# Tuning a minibinder against a Thermoprotei DNA polymerase beta domain

The target is the DNA polymerase, beta domain protein region from Thermoprotei.

Target sequence: MRSLEEIKFYEIDLEKVVETLKKYFEKRSDVAVAVLFGSALRRRKVRDIDIAVHADWSLEELLEATAELEKELGTPVDIVPLPNAPPQVRLKALAEGLPITVKNHALYTELLKEAIGETRDMEAKLREERRAKDRRQRRGETAKT

Starting minibinder: MPPLRAYRAFRREFRFHARRFARARREGSADAPDLLRDLLEWLAEWRRQPGMPDFLRRFFVPD

Structure prediction before any mutation:
């Protein structure tokens, strides 16, 4: 069953959101990196608040943190664990996001370098796959004529 | 783009399961333990799919 929330938007105040997130993550010694990203940085009305984290969390701790932040913010929250996100999502969060907590700057830099390199590698593979598909398609079109 | 498309589908379904559980727990519903079990079972089934990207296969895998 799909959520009816697909058309629901929530008004946010970015300064209040950032203040709430900083207070929350300041208390969490188990969070090395937390970054606000996505539409909350550009828009007053959003479907949810996207937060990328590098944290030593169980699934239950992730679910609890999400629920706690949704209660404090009055808006749906989507916490994205960086180790379990594709490189394009990691790059978007780390390069374009607003750092909330960075307790290990060397780790932050390393994560960003990895996301850049892995994104370039994935894009190169996709270009190569498209070229191979186009070569097969051209041979097929010639055979039809 | 199949890995990004698979990730987006995974996140949509994960949020559905997670929010059902969170709501039941917040409301004190007797259903909350069953909903957590459903989420864990769904996660295990999702990870077994052939061609699943590695970053999704490792999503909260117990040691």
């Amino acid at each position: 069953m799909r959520s009816l929330e697909e058309i629901k938007f929530y008004e946010i105040d970015l300064e209040k959101v950032v203040e709430t997130l900083k207070k929350y993550f300041e208390k969490r010694s188990d969070v090395a990196v937390a970054v606000l990203f996505g539409s909350a940085l550009r828009r007053r009305k959003v479907r949810d608040i996207d937060i990328a984290v590098h944290a030593d969390w169980s699934l239950e701790e992730l679910l609890e943190a999400t629920a706690e932040l949704e209660k404090e913010l009055g808006t749906p929250v989507d916490i994205v664990p960086l180790p379990n996100a594709p490189p394009q999502v990691r790059l978007k969060a780390l390069a374009e996001g607003l750092p909330i907590t960075v307790k290990n700057h060397a780790l932050y830099t390393e994560l960003l370098k990895e996301a850049i390199g892995e994104t370039r590698d994935m894009e190169a593979k996709l270009r190569e796959e498209r070229r191979a598909k186009d070569r097969r398609q051209r041979r097929g079109e010639t055979a039809k004529t | 783009m199949p890995p990004l498309r698979a990730y987006r589908a995974f996140r949509r379904e994960f949020r559905f399961h997670a929010r059902r559980f969170a709501r039941a727990r917040r409301e004190g519903s007797a259903d909350a333990p069953d909903l957590l079990r459903d989420l864990l079972e769904w996660l295990a089934e999702w990870r077994r799919q052939p061609g699943m990207p590695d970053f999704l296969r490792r999503f909260f895998v117990p040691d």

Every structure and every shift in binding described here is a computed prediction, and none has been checked by experiment.

## Round 1: position 22

Changing the binder's alanine 22 to arginine makes the modelled interaction stronger. Ala22, in helix 1, has no lasting contact with the target. Arg22 lies against the target's Thr66 and Ala67 and forms a salt bridge with Glu70, while the binder's Arg19 gives up its own bridge to that glutamate. Arginine probably suits the spot because its long stem can cover the helix surface while its charged tip reaches the acid. This design becomes the reference.

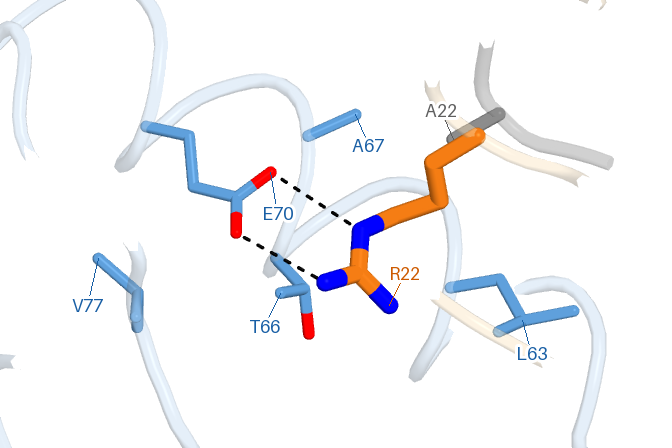
Alanine 22 to arginine near the target's Thr66, Ala67 and Glu70, with the old side chain in gray, the new one in orange and target residues in blue. Only one of the repeated predictions is pictured each time, with dashes for its possible hydrogen bonds; the text goes by what most predictions agree on, which may be fewer bonds.

## Round 2: position 16

Substituting phenylalanine 16 to arginine leaves computed binding about level. The helix 1 ring rests on the target's Arg2, whereas the arginine finds no steady partner, and the binder's Glu13 also loses its salt bridge to Arg2. These contacts appear dispensable. The reference is unchanged.

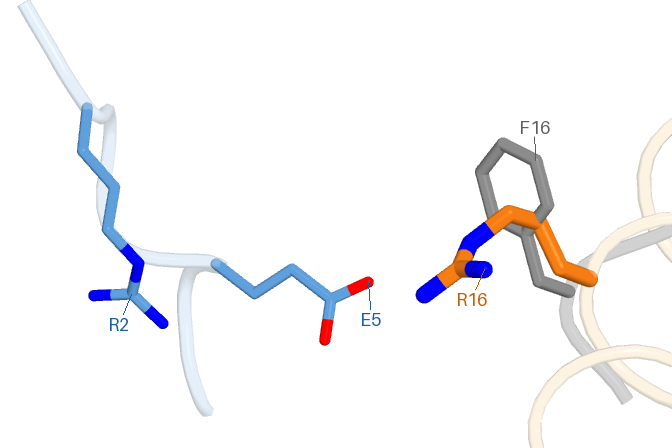
Phenylalanine 16 to arginine, with the target's Arg2 and Glu5.

## Round 3: positions 11 and 60

Arginine 11 to lysine, together with phenylalanine 60 to leucine, is favored by the calculation. In helix 1, Lys11 keeps the salt bridge to the target's Asp78 but drops arginine's hydrogen bond to the Ile79 backbone.

In the binder's closing loop, Leu60 still sits against the target's Leu59, Leu62 and Pro81. It lets go of Trp57 and Ser58, and its backbone gains a hydrogen bond to Asn84. The smaller side chain may let the loop settle better, though this round cannot divide the credit. Both substitutions enter the reference.

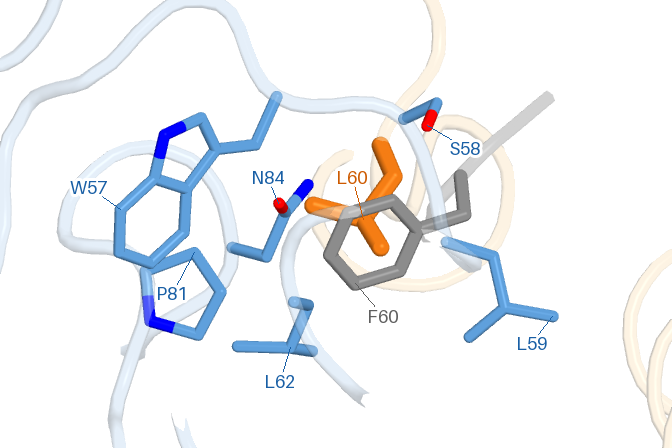
Phenylalanine 60 to leucine among the target's Leu59, Leu62, Pro81 and Asn84.

## Round 4: positions 12 and 22

With arginine 12 to glutamate and arginine 22 to glutamate, computed binding goes down. Neither residue at position 12 holds a target contact. Glu22 loses the Glu70 salt bridge and the packing on Thr66, and only grazes the target's Leu63 and Ala67. The binder's Arg19 also parts from Asp48, and its Leu39 from Leu63. An acid placed near Glu70 is the likelier culprit, but it is not tested alone. Neither substitution is kept.

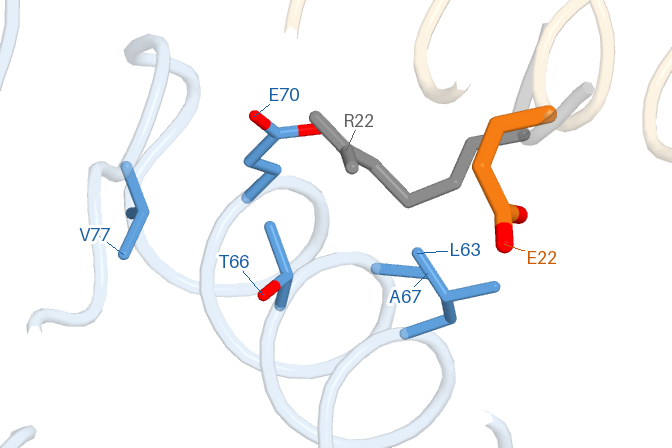
Arginine 22 to glutamate, with the target's Leu63, Thr66, Ala67 and Glu70.

## Round 5: positions 14 and 55

The calculation disfavors pairing phenylalanine 14 to tyrosine with phenylalanine 55 to threonine. Phe14, in helix 1, touches the target's Leu59 and Leu62, while Tyr14 holds only Leu59. In helix 3, Thr55 stays on Asn84 but no longer covers Ala85 and Pro86 as the ring does. Backbone hydrogen bonds to Asn84 from the binder's Arg58 and Leu60 also disappear. Both sites give up nonpolar contact, so either could be responsible. The reference stands.

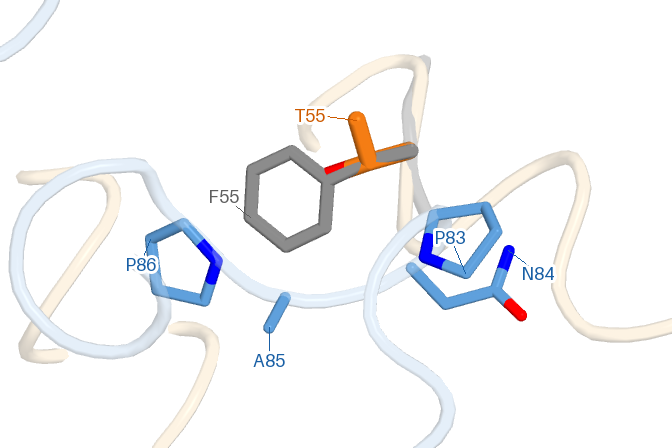
Phenylalanine 55 to threonine beside the target's Asn84, Ala85 and Pro86.

## Round 6: positions 12 and 18

Arginine 12 to isoleucine plus alanine 18 to serine makes little difference to the modelled interaction. Position 12 remains out of contact, and Ser18 skims the target's Leu63 just as alanine does. The binder's Arg22 picks up packing on Leu63, without evident benefit. Both helix 1 sites seem to tolerate these residues, and the reference stays as it is.

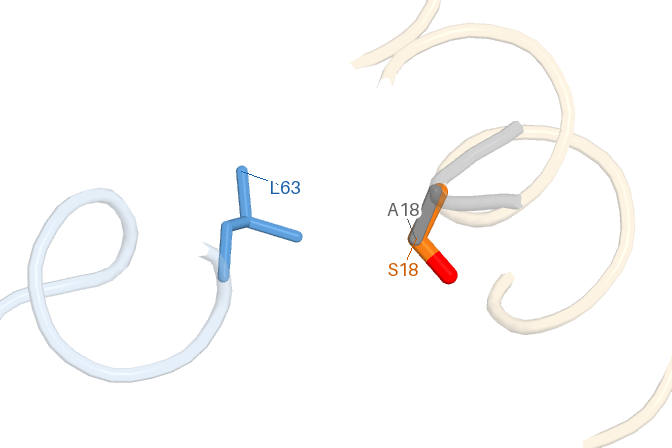
Alanine 18 to serine next to the target's Leu63.

## Round 7: positions 55 and 58

The modelled interaction gets weaker with phenylalanine 55 to leucine and arginine 58 to lysine, both in helix 3. Leu55 retains its contacts with the target's Asn84 but, like threonine, misses Ala85 and Pro86. Lys58 lacks the backbone hydrogen bond that Arg58 makes to Asn84, and the binder's Leu60 loses its own as well. The pattern echoes round 5 and suggests that a broad ring at 55 helps seat this end of the binder, although both tests include another substitution. The pair is dropped.

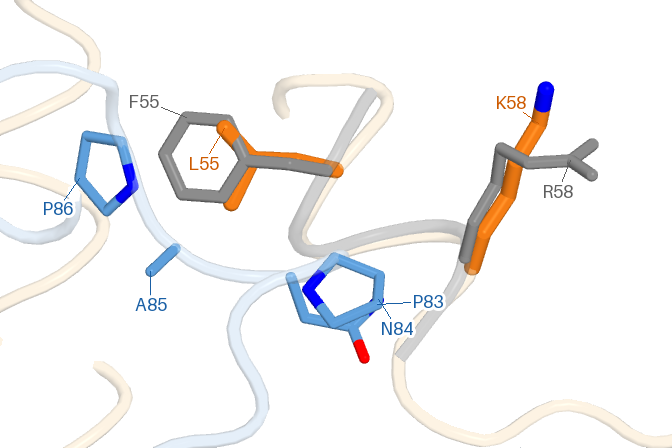
Phenylalanine 55 to leucine and arginine 58 to lysine along the target's loop from Pro83 to Pro86.

## Round 8: position 15

Computed binding holds roughly steady for arginine 15 to lysine. From helix 1, Arg15 forms salt bridges with the target's Asp48 and Asp78. Lys15 keeps the Asp48 bridge and simply leans on Asp78. Either positive side chain apparently serves this acidic patch, and the reference retains arginine.

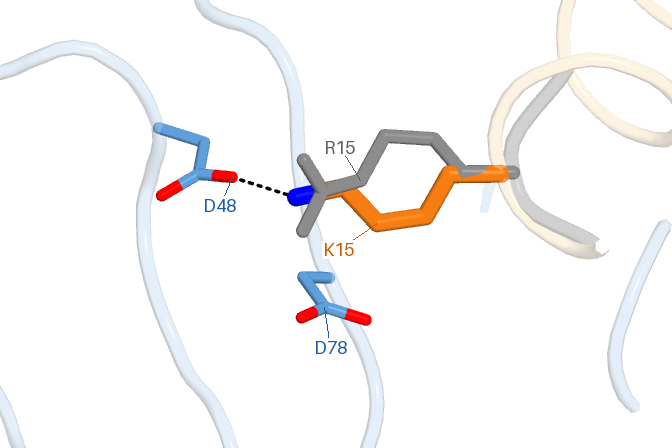
Arginine 15 to lysine, with the target's Asp48 and Asp78.

## Round 9: position 22

Taking arginine 22 to histidine is disfavored by the calculation. His22 contacts the target's Ala67 but loses Thr66 and the salt bridge to Glu70. Histidine is shorter and mostly uncharged at neutral pH. Read alongside alanine and glutamate, it suggests that this site needs reach and positive charge. Arg22 remains.

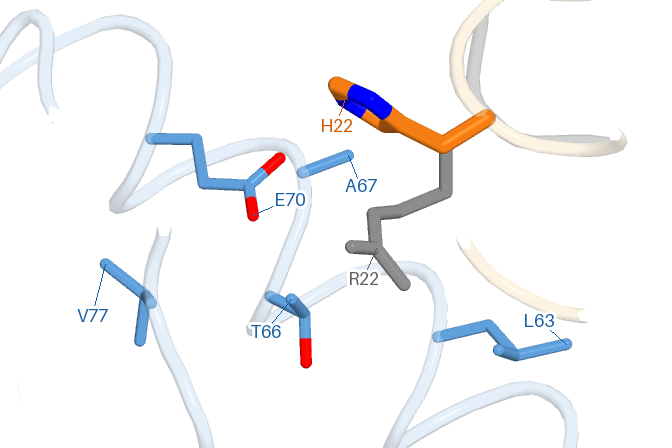
Arginine 22 to histidine near the target's Thr66, Ala67 and Glu70.

## Round 10: position 25

Computed binding falls when the substitution is arginine 25 to histidine. Arg25, in helix 1, only brushes the target's Leu63, Glu64 and Ala67, and His25 makes no stable contact. Such light contacts hardly explain the result, though losing a positive charge near an acidic helix could matter. The reference keeps Arg25.

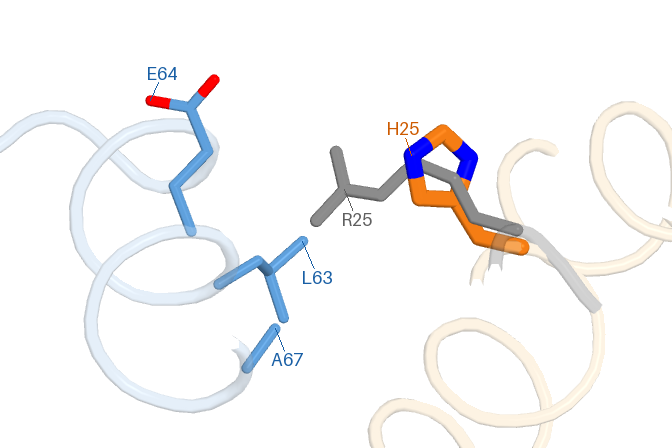
Arginine 25 to histidine, with the target's Leu63, Glu64 and Ala67.

## Round 11: positions 7 and 21

For tyrosine 7 to phenylalanine with phenylalanine 21 to valine, both in helix 1, computed binding goes up. Phe7 keeps tyrosine's contacts with the target's Ala85, Pro86 and Val89 and adds Val80, all of them nonpolar.

Val21 barely reaches the target's Leu63, which Phe21 presses against. Meanwhile the binder's Arg22 gains packing on Leu63, and its Leu40 on Leu59. Removing the bulky ring may let neighbors move in, but either substitution could account for the gain. Both carry into the new reference.

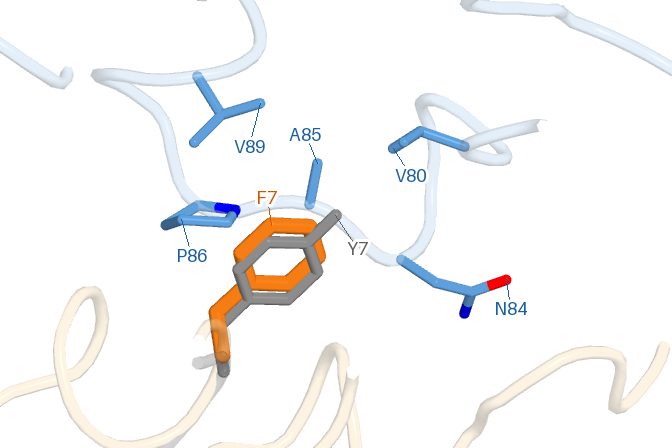
Tyrosine 7 to phenylalanine among the target's Val80, Ala85, Pro86 and Val89.

## Round 12: positions 11 and 56

Lysine 11 to tyrosine, combined with leucine 56 to serine, weakens the modelled interaction. Tyr11 trades the salt bridge with the target's Asp78 for packing on Asp78 and Val80 and a hydrogen bond to the Ile79 backbone. Position 56, in helix 3, makes only glancing contact with Asn84 either way, yet neighboring Phe55 loses its packing on Asn84 and Ala85. The cost could come from the ring at 11 or from a less well supported helix 3. Neither substitution is adopted.

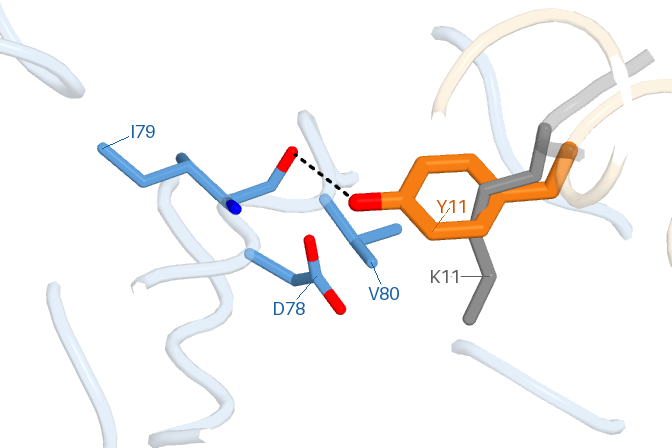
Lysine 11 to tyrosine beside the target's Asp78, Ile79 and Val80.

## Round 13: positions 7 and 11

The calculation sees about the same binding after phenylalanine 7 to tyrosine and lysine 11 to asparagine. Tyr7 gives up the target's Val80, and Asn11 replaces the Asp78 salt bridge with a hydrogen bond. A polar partner for Asp78 may therefore be enough, which makes lost charge alone an unlikely explanation for round 12. The reference holds.

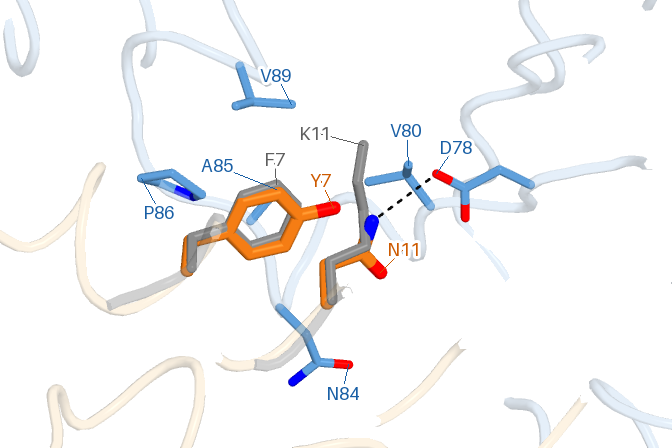
Phenylalanine 7 to tyrosine and lysine 11 to asparagine, with the target's Asp78, Val80, Ala85, Pro86 and Val89.

## Round 14: position 60

Reverting leucine 60 to phenylalanine lowers computed binding. The ring touches the target's Ser58, Leu59 and Leu62 but loses Pro81, and the backbones of binder residues 58 and 60 both lose their hydrogen bonds to Asn84. This isolates one substitution from round 3 and supports the idea that leucine lets the loop fit more snugly. Leu60 stays.

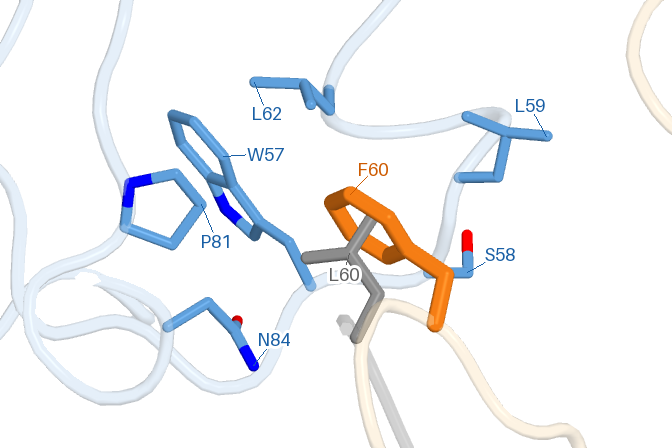
Leucine 60 to phenylalanine, with the target's Ser58, Leu59, Leu62, Pro81 and Asn84.

## Round 15: positions 16 and 39

Phenylalanine 16 to leucine with leucine 39 to isoleucine makes the modelled interaction much weaker. Position 16 has no steady target contact before or after. In helix 2, Leu39 spans the target's Leu59 and Leu63, whereas Ile39 reaches only Leu59, and the binder's Arg22 also slips off Leu63. Isoleucine branches closer to the backbone, which may spoil the fit. Since position 16 tolerates arginine in round 2, suspicion falls on Ile39, without proof. Both substitutions are discarded.

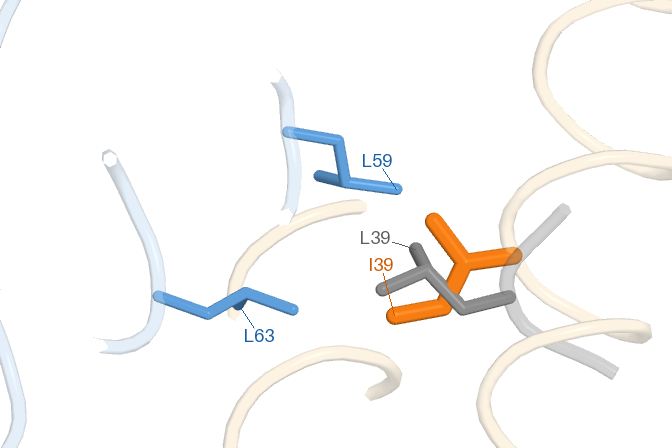
Leucine 39 to isoleucine next to the target's Leu59 and Leu63.

## Round 16: positions 7 and 18

Phenylalanine 7 to tyrosine alongside alanine 18 to serine leaves computed binding essentially unmoved. Tyr7 again misses the target's Val80, and Ser18 remains at the fringe of Leu63. With tyrosine tolerated in both pairings, the round 11 gain may owe more to Val21, though that substitution is never tried alone. The reference is retained.

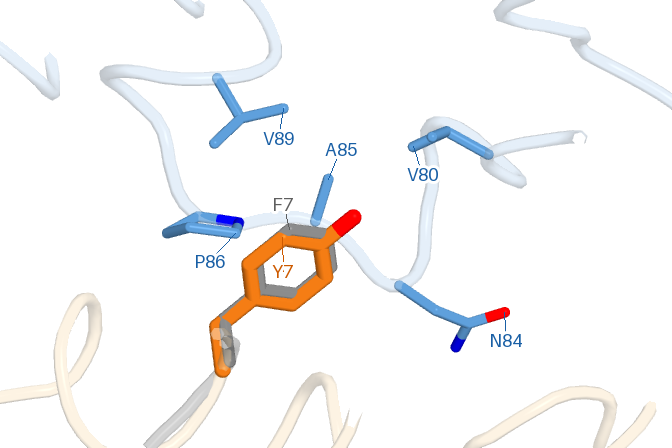
Phenylalanine 7 to tyrosine near the target's Val80, Ala85, Pro86 and Val89.

## What the target wants from a binder

The best design is the round 11 reference, carrying Phe7, Lys11, Val21, Arg22 and Leu60. Its predicted binding is far stronger than the starting design's, and its interface is modelled with confidence.

Final minibinder: MPPLRAFRAFKREFRFHARRVRRARREGSADAPDLLRDLLEWLAEWRRQPGMPDFLRRFLVPD

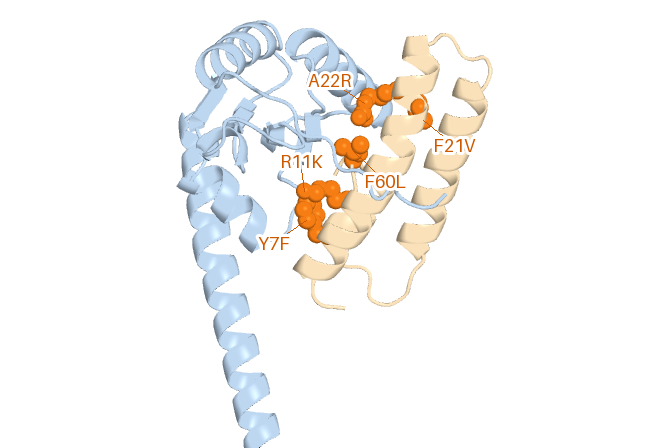
The final complex, with the target in pale blue, the binder in pale orange and side chains that differ from the start as orange spheres.

The predictions favor close nonpolar cover of the target's Leu59, Leu62, Leu63 and Pro81, shared among the binder's Phe14, Leu39, Leu40 and Leu60. Around the target's Asn84, Ala85 and Pro86, they favor aromatic rings at binder positions 7 and 55, with backbone hydrogen bonds to Asn84 from positions 55, 58 and 60. Either phenylalanine or tyrosine serves at 7.

The target's acids are best met, in these models, by long positive side chains. In the final complex, the binder's Arg22 pairs with Glu70, Arg25 with Glu60, Arg15 and Arg19 with Asp48, and Lys11 with Asp78. Lysine can stand in at 15, and asparagine appears acceptable at 11.

The calculation disfavors histidine at 22 or 25 and phenylalanine at 60. Paired substitutions also argue, less conclusively, against an acid at 22, tyrosine at 11 or 14, a smaller side chain at 55, serine at 56, lysine at 58 and especially isoleucine at 39.